Researcher: A glutamate sits midway along one helix of this site, flanked by other acidic residues and close to a loop bearing leucines. The target is bacterial coenzyme PQQ synthesis protein D (PqqD), and the binder is a nanobody, numbered sequentially along its chain.

Target: MSKPLLNKDFVLRKVCGLNVVLPTGANVKDFGGALNLNDTGALIYEQLQAGKTVEETVSALVAAYDVTPETALADVQETIESLREAGVVA

Starting nanobody: QVQLVESGGGSVQAGGSLRLSCAASGTLSSIRVMGWFRQAPGKEREGVAALRTRIGITYYADSVKGRFTVSLDNAKNTVYLQMNSLKPEDTALYYCAAARNPPYLLGSPGEYDYWGQGTQVTVSA

A model of the two together, with the target as the first chain:
Amino acid sequence: MSKPLLNKDFVLRKVCGLNVVLPTGANVKDFGGALNLNDTGALIYEQLQAGKTVEETVSALVAAYDVTPETALADVQETIESLREAGVVA
Amino acid sequence: QVQLVESGGGSVQAGGSLRLSCAASGTLSSIRVMGWFRQAPGKEREGVAALRTRIGITYYADSVKGRFTVSLDNAKNTVYLQMNSLKPEDTALYYCAAARNPPYLLGSPGEYDYWGQGTQVTVSA
Repeated sequence: MSKPLLNKDFVLRKVCGLNVVLPTGANVKDFGGALNLNDTGALIYEQLQAGKTVEETVSALVAAYDVTPETALADVQETIESLREAGVVA
Repeated sequence: QVQLVESGGGSVQAGGSLRLSCAASGTLSSIRVMGWFRQAPGKEREGVAALRTRIGITYYADSVKGRFTVSLDNAKNTVYLQMNSLKPEDTALYYCAAARNPPYLLGSPGEYDYWGQGTQVTVSA
């Protein structure tokens, strides 16, 4: 299971109660819009930003929520794909 | 199966606001996307907003960014579309839709498995 390449020029911030992925540095001009996440998505983002593997991230979800490992994997995969679509993952 | 029932449509002057609701019922555990499409007379059905139900990511058509907000109330199994700063161009029949598999971004109508009956929004100049 390969580790996703999370771009360090993005940060997750809470803004008015929302979890928002924001560009920093060189990406400010190229980022095409805000990416909002709920608490599940934010947990996934935080794990990946900390350098955790997909497997470790799945374990964190299962520990934090009443979710099967299979569902957690699907959530992690969907988050990675959505981050790639937004340009946050290379 | 999944049933979707829209409400909240109506007539409003340009610059006004409306909030659409879509109450979902049935076998909802498999639904990964809920969204809104619209169809103006003589035009194709187009995506407006979508929300990934598990992770909370939202997508918007460029024409509505900054004006429309999609949200989900899990306790009520209801997705909302808050429409602010409405323009005559927003006049359309608005449909709630749901999918078991997330499409790319907003996706196309063919990628959505379940549809509501639609609610009319009319914005006068």

How do they meet?

Modeller: The structures and the effects on binding are all computed, with nothing measured. That glutamate, the target's Glu78, forms salt bridges with the binder's Arg32 in CDR1 and Arg52 in CDR2. Nearby, the target's Asp75 pairs with binder Arg32 and Arg54. Binder Ile55 and Ile57 reach the target's loop, while Tyr104 and Leu105 in CDR3 rest against its Glu85.

Researcher: What does Arg54Leu/Ile57Asp do?

Modeller: It is predicted to destabilize the complex greatly, and no reliable pose emerges. Arg54 has a salt bridge to the target's Asp75 and a backbone hydrogen bond to its Asn38, while Ile57 lies against its Leu35 and Leu37. The mutant removes a charge pair and puts an acid beside leucines; either could be responsible.

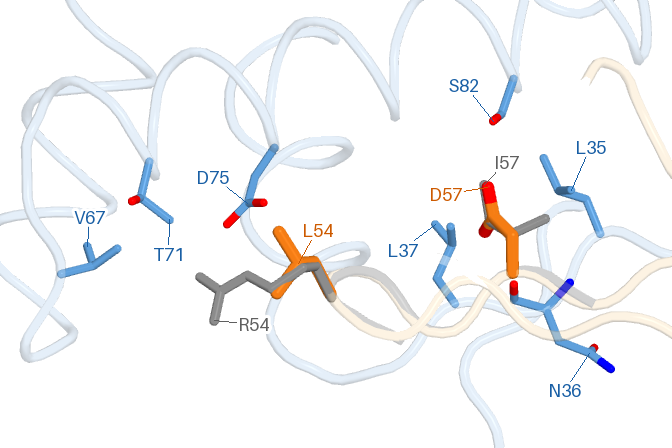
Arg54Leu/Ile57Asp overlaid on the earlier pose near target Leu35, Leu37 and Asp75, with old side chains gray, new ones orange and target residues blue. Each close-up shows one of several predicted models, with close polar atoms joined by dashes; some don't hold up in repeat predictions, and the text doesn't count them.

Researcher: And Tyr104Leu/Leu105Pro, in CDR3?

Modeller: This pair is predicted to stabilize the complex greatly, and becomes the current lead. Both old residues lean on the target's Glu85. Now Leu104 lies against its Glu81, and Pro105 only grazes Glu85. Proline may stiffen the loop, but the contacts don't explain so large a gain, and neither mutation can be credited alone.

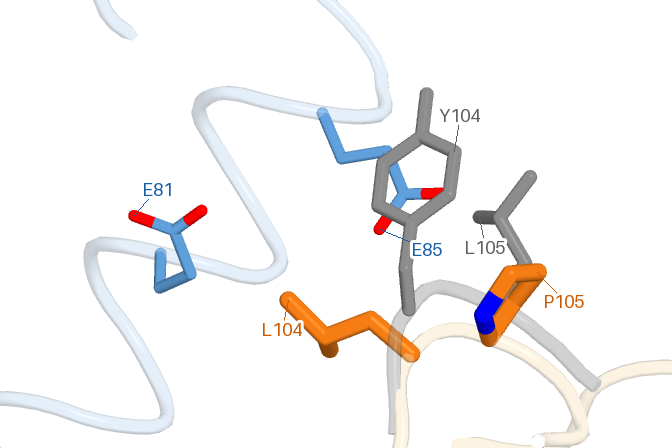
Tyr104Leu/Leu105Pro with target Glu81 and Glu85.

Researcher: What about Arg32Trp?

Modeller: A large destabilization is predicted, with no dependable placement of the binder. In the current lead, Arg32 rests on the target's Ala74 and bridges its Asp75 and Glu78. Tryptophan offers surface but no charge, which probably leaves those acids poorly matched.

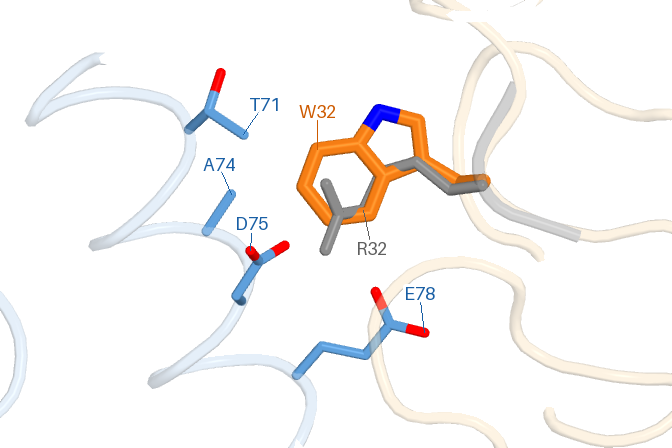
Arg32Trp overlaid on the earlier pose near target Ala74, Asp75 and Glu78.

Researcher: How does Arg54Asn/Pro105Ile fare?

Modeller: It is predicted to destabilize the complex severely, leaving the pose uncertain. Asparagine is polar, but too short and neutral to reproduce Arg54's salt bridge with the target's Asp75. Pro105 hardly contacts the target, though replacing it could alter the loop's shape, so the causes remain entangled.

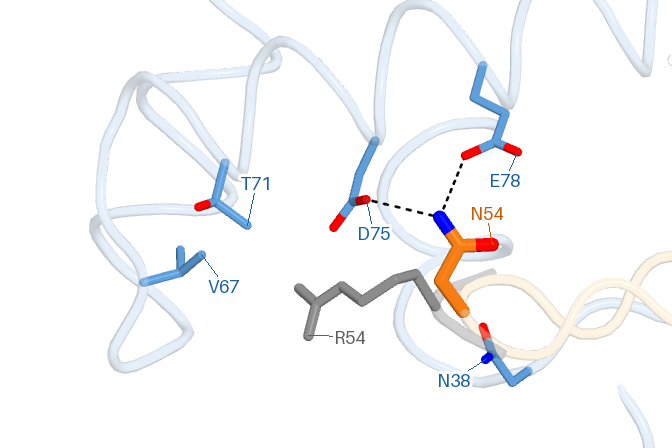
The Arg54Asn mutation with target Asn38, Asp75 and Glu78.

Researcher: Take Arg52His, in CDR2.

Modeller: That is predicted to destabilize the complex. Arg52 lies along the target's Glu78 and forms a salt bridge with it, whereas the shorter, mostly neutral histidine offers just a hydrogen bond. Binder Arg32 also loses its packing on target Ala74, and binder Ile55 its packing on Glu78.

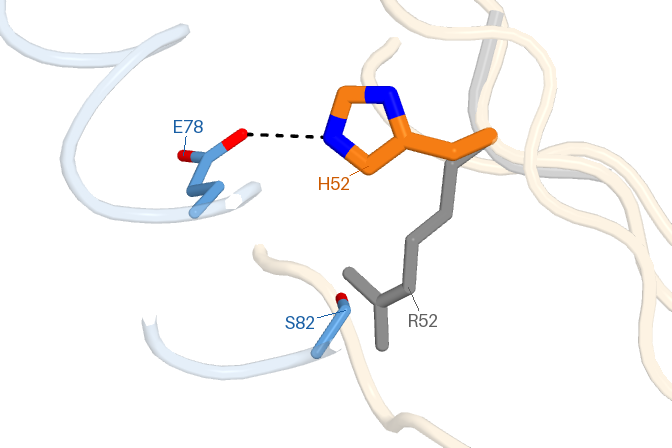
Arg52His with target Glu78 and Ser82.

Researcher: And Arg52Lys?

Modeller: Predicted stability is essentially unchanged, and the current lead stays. Lysine lacks the salt bridge but still lies along the target's Glu78 and hydrogen-bonds to its Ser82, while binder Pro105 settles against target Glu85. A long, flexible, positive side chain seems sufficient here, even without that particular bridge.

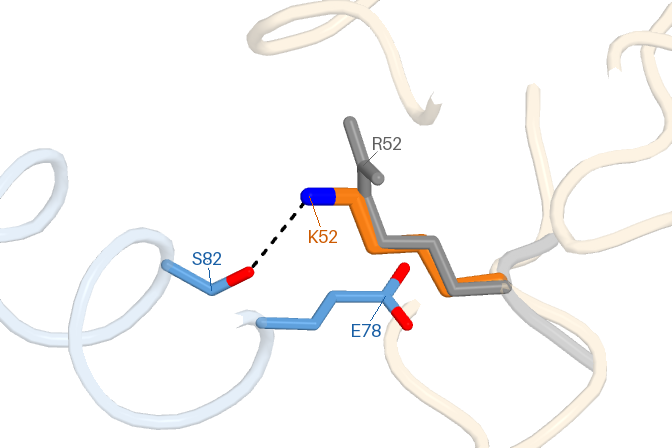
Arg52Lys with target Glu78 and Ser82.

Researcher: What happens with Val33Ile, in CDR1?

Modeller: It is predicted to stabilize the complex, and joins the CDR3 pair in the current lead. Neither valine nor isoleucine makes persistent contact with the target, but binder Arg52 gains a hydrogen bond to target Ser82. The extra methylene may act indirectly, adjusting how neighbouring binder residues sit.

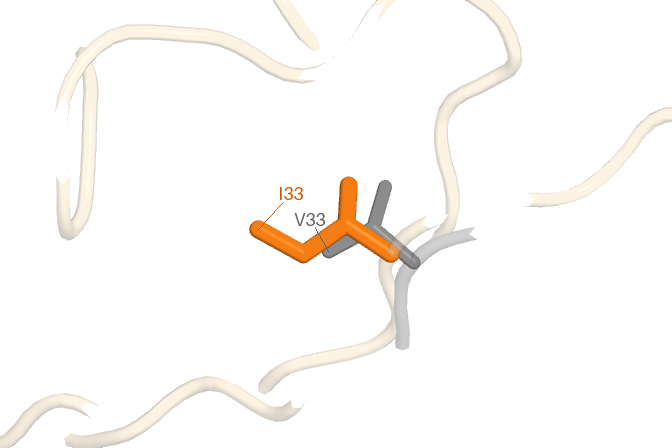
Val33Ile, with no target residue close enough to be drawn.

Researcher: How about Arg52Phe?

Modeller: The prediction is a large destabilization. The ring still lies against the target's Glu78, but the salt bridge and the hydrogen bond to its Ser82 disappear. Binder Arg54, Ile55 and Ile57 gain packing on target Thr71, Asp75 and Ser82, respectively, while Ile55 leaves target Gly41. That rearranged packing apparently cannot replace the polar interactions.

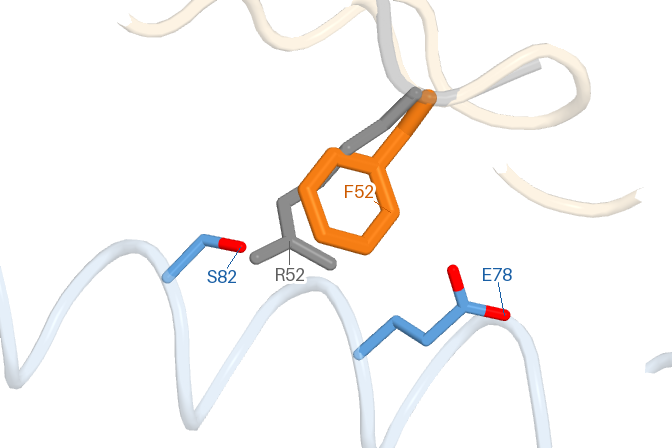
Arg52Phe with target Glu78 and Ser82.

Researcher: What does Pro102Phe/Pro105Val give?

Modeller: This mutant is predicted to destabilize the complex. Phe102 lies against the target's Glu78, which Pro102 only brushes, while Val105 has less contact with its Glu85 than Pro105 now does. Removing both prolines may loosen CDR3, although the contact trade alone doesn't settle the cause.

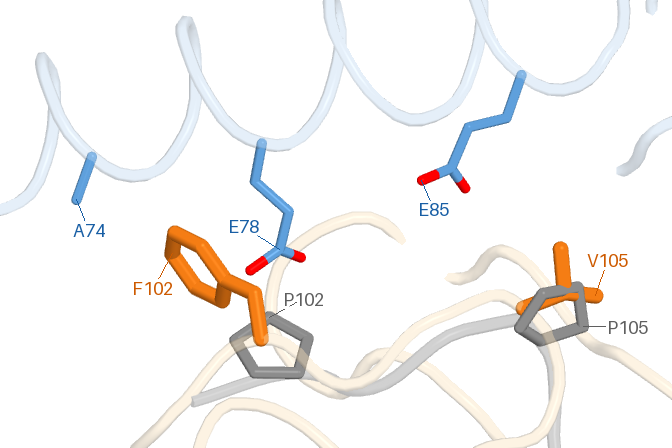
Pro102Phe/Pro105Val with target Ala74, Glu78 and Glu85.

Researcher: And Ile55Ala, in CDR2?

Modeller: It is predicted to destabilize the complex sharply, and no credible pose remains. Ile55 nestles against the target's Gly41, Glu78 and Thr79, and its backbone hydrogen-bonds to the backbone of target Asn38. Alanine could make that bond in principle, so the likely problem is lost side-chain bulk, which may also hold the backbone in place.

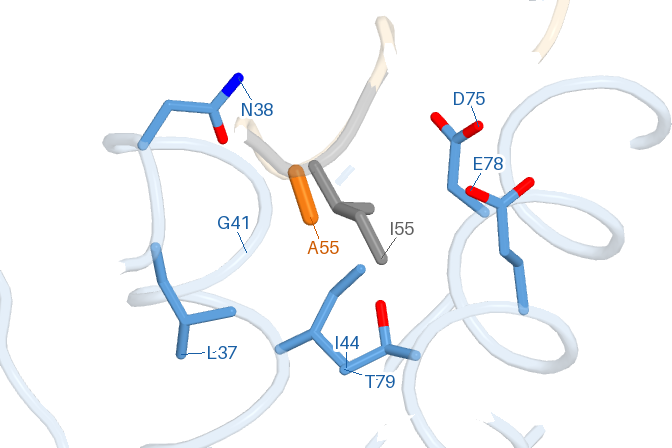
Ile55Ala overlaid on the earlier pose near target Asn38, Gly41, Glu78 and Thr79.

Researcher: What about Arg54Pro?

Modeller: Strong destabilization is predicted, without a trustworthy pose. Proline cannot form Arg54's salt bridge to the target's Asp75. It also lacks a backbone NH and restricts the turn, which might disturb the hydrogen bond to target Asn38.

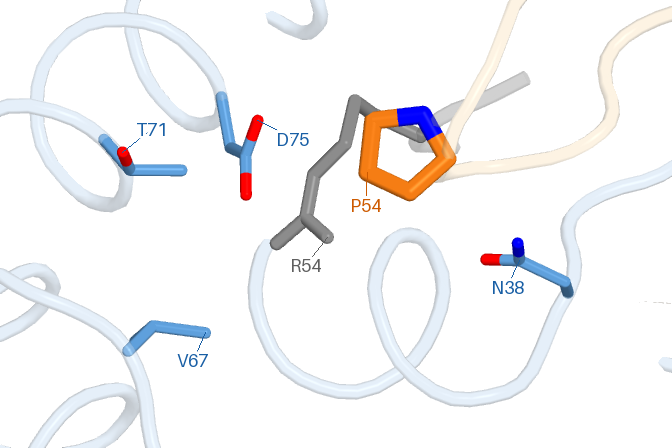
Arg54Pro overlaid on the earlier pose near target Asn38 and Asp75.

Researcher: How does Arg32Ser/Ile55Gln compare?

Modeller: It is predicted to destabilize the complex greatly, with the binding geometry unresolved. Ser32 cannot bridge the target's Asp75 and Glu78 as arginine does, and Gln55 brings a polar amide where isoleucine fits against its Gly41 and Thr79. Either change might suffice.

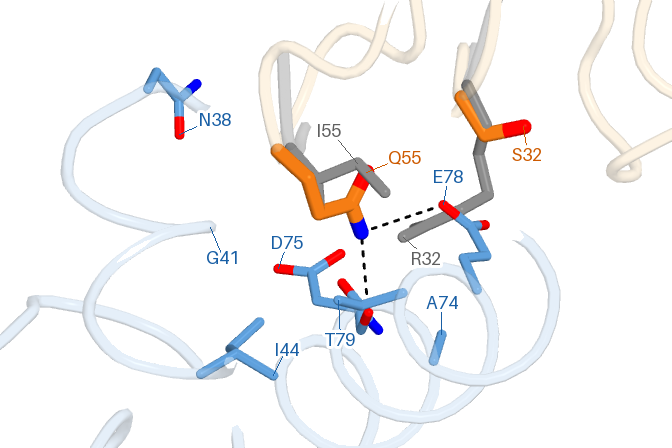
Arg32Ser/Ile55Gln with target Gly41, Asp75, Glu78 and Thr79.

Researcher: And Arg54Leu by itself?

Modeller: It is predicted to destabilize the complex heavily, again without a reliable pose. Leucine keeps an ordinary backbone and could offer packing, but has no charge for the target's Asp75. The loss here needs no help from Ile57Asp, so that mutation's own effect remains unknown.

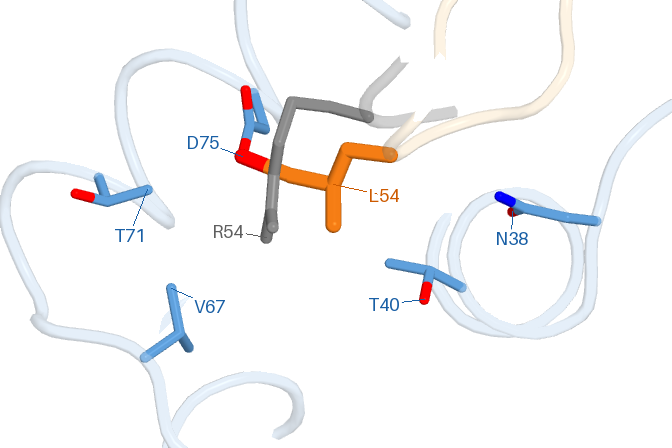
Arg54Leu with target Asn38, Thr71 and Asp75.

Researcher: What of Arg54Tyr?

Modeller: Predicted stability falls steeply, and the binder finds no convincing position. Tyrosine has reach and a hydroxyl that could donate a hydrogen bond, but it is rigid and neutral. This suggests that the target's Asp75 needs arginine's charge as well as its length.

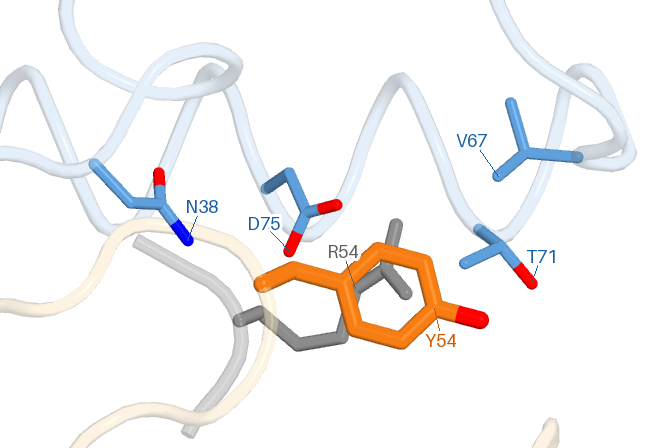
Arg54Tyr with target Asn38, Thr71 and Asp75.

Researcher: How does Arg32Tyr/Ile57Ser turn out?

Modeller: The pair is predicted to destabilize the complex greatly, leaving no firm pose. Tyr32 gives up the charge facing the target's Asp75 and Glu78, and the small, polar Ser57 would cover less of its Leu35 and Leu37. Their separate contributions can't be distinguished.

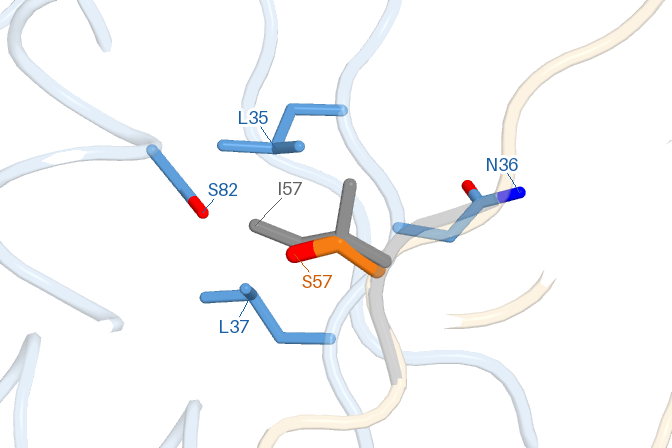
The Ile57Ser mutation with target Leu35, Asn36, Leu37 and Ser82.

Researcher: And Arg54Gln/Gly56Tyr?

Modeller: A large destabilization is predicted, and the pose is undetermined. Glutamine cannot supply the salt bridge to the target's Asp75. Gly56 just skims its Asn36 and Asn38, so a tyrosine there might crowd that loop or strain the binder's turn, but losing Arg54 could account for the result alone.

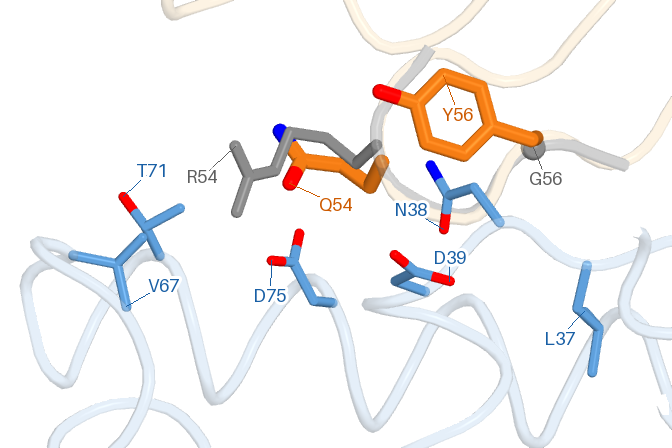
Arg54Gln/Gly56Tyr overlaid on the earlier pose near target Leu37, Asn38 and Asp75.

Researcher: What does Arg32Glu/Thr53Leu do?

Modeller: It is predicted to destabilize the complex severely, with no dependable pose. Glu32 reverses the charge facing the target's Asp75 and Glu78, which should turn attraction into repulsion. Thr53 makes only glancing contact with target Asn38, and the effect of leucine there isn't isolated.

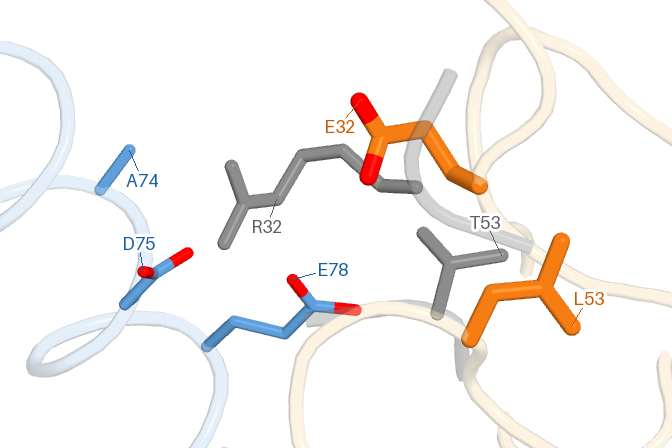
Arg32Glu/Thr53Leu with target Ala74, Asp75 and Glu78.

Researcher: Which design comes out best overall?

Modeller: Val33Ile/Tyr104Leu/Leu105Pro, which is predicted to form a much more stable complex than the starting nanobody, though confidence in its interface is only moderate.

Its sequence: QVQLVESGGGSVQAGGSLRLSCAASGTLSSIRIMGWFRQAPGKEREGVAALRTRIGITYYADSVKGRFTVSLDNAKNTVYLQMNSLKPEDTALYYCAAARNPPLPLGSPGEYDYWGQGTQVTVSA

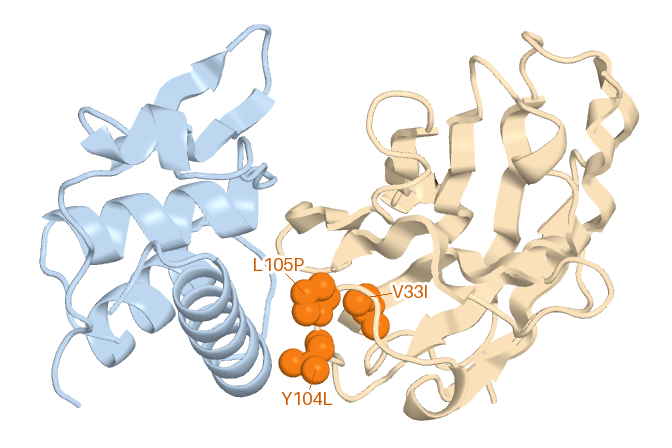
The whole final complex, with the target pale blue, the binder pale orange and side chains that differ from the start as orange spheres.

Researcher: So what does this target want from a binder?

Modeller: The predictions favor positive side chains facing the target's Asp75 and Glu78. That means arginine at binder positions 32 and 54, although lysine is untested at both, and arginine or lysine at 52, within reach of target Ser82.

They also favor a bulky hydrophobic residue such as Ile55 against target Gly41 and Thr79, with its backbone bonded to target Asn38. Binder Ile57 suits target Leu35 and Leu37, though it is never changed alone. Around this core, the binder's Ile33 is favored without steady contact, and Leu104 and Pro105 are favored as a pair, with the proline resting on target Glu85.

The changes to avoid, by these predictions, are neutral or acidic replacements for the interface arginines, shrinking Ile55, and replacing Pro102 and Pro105 together.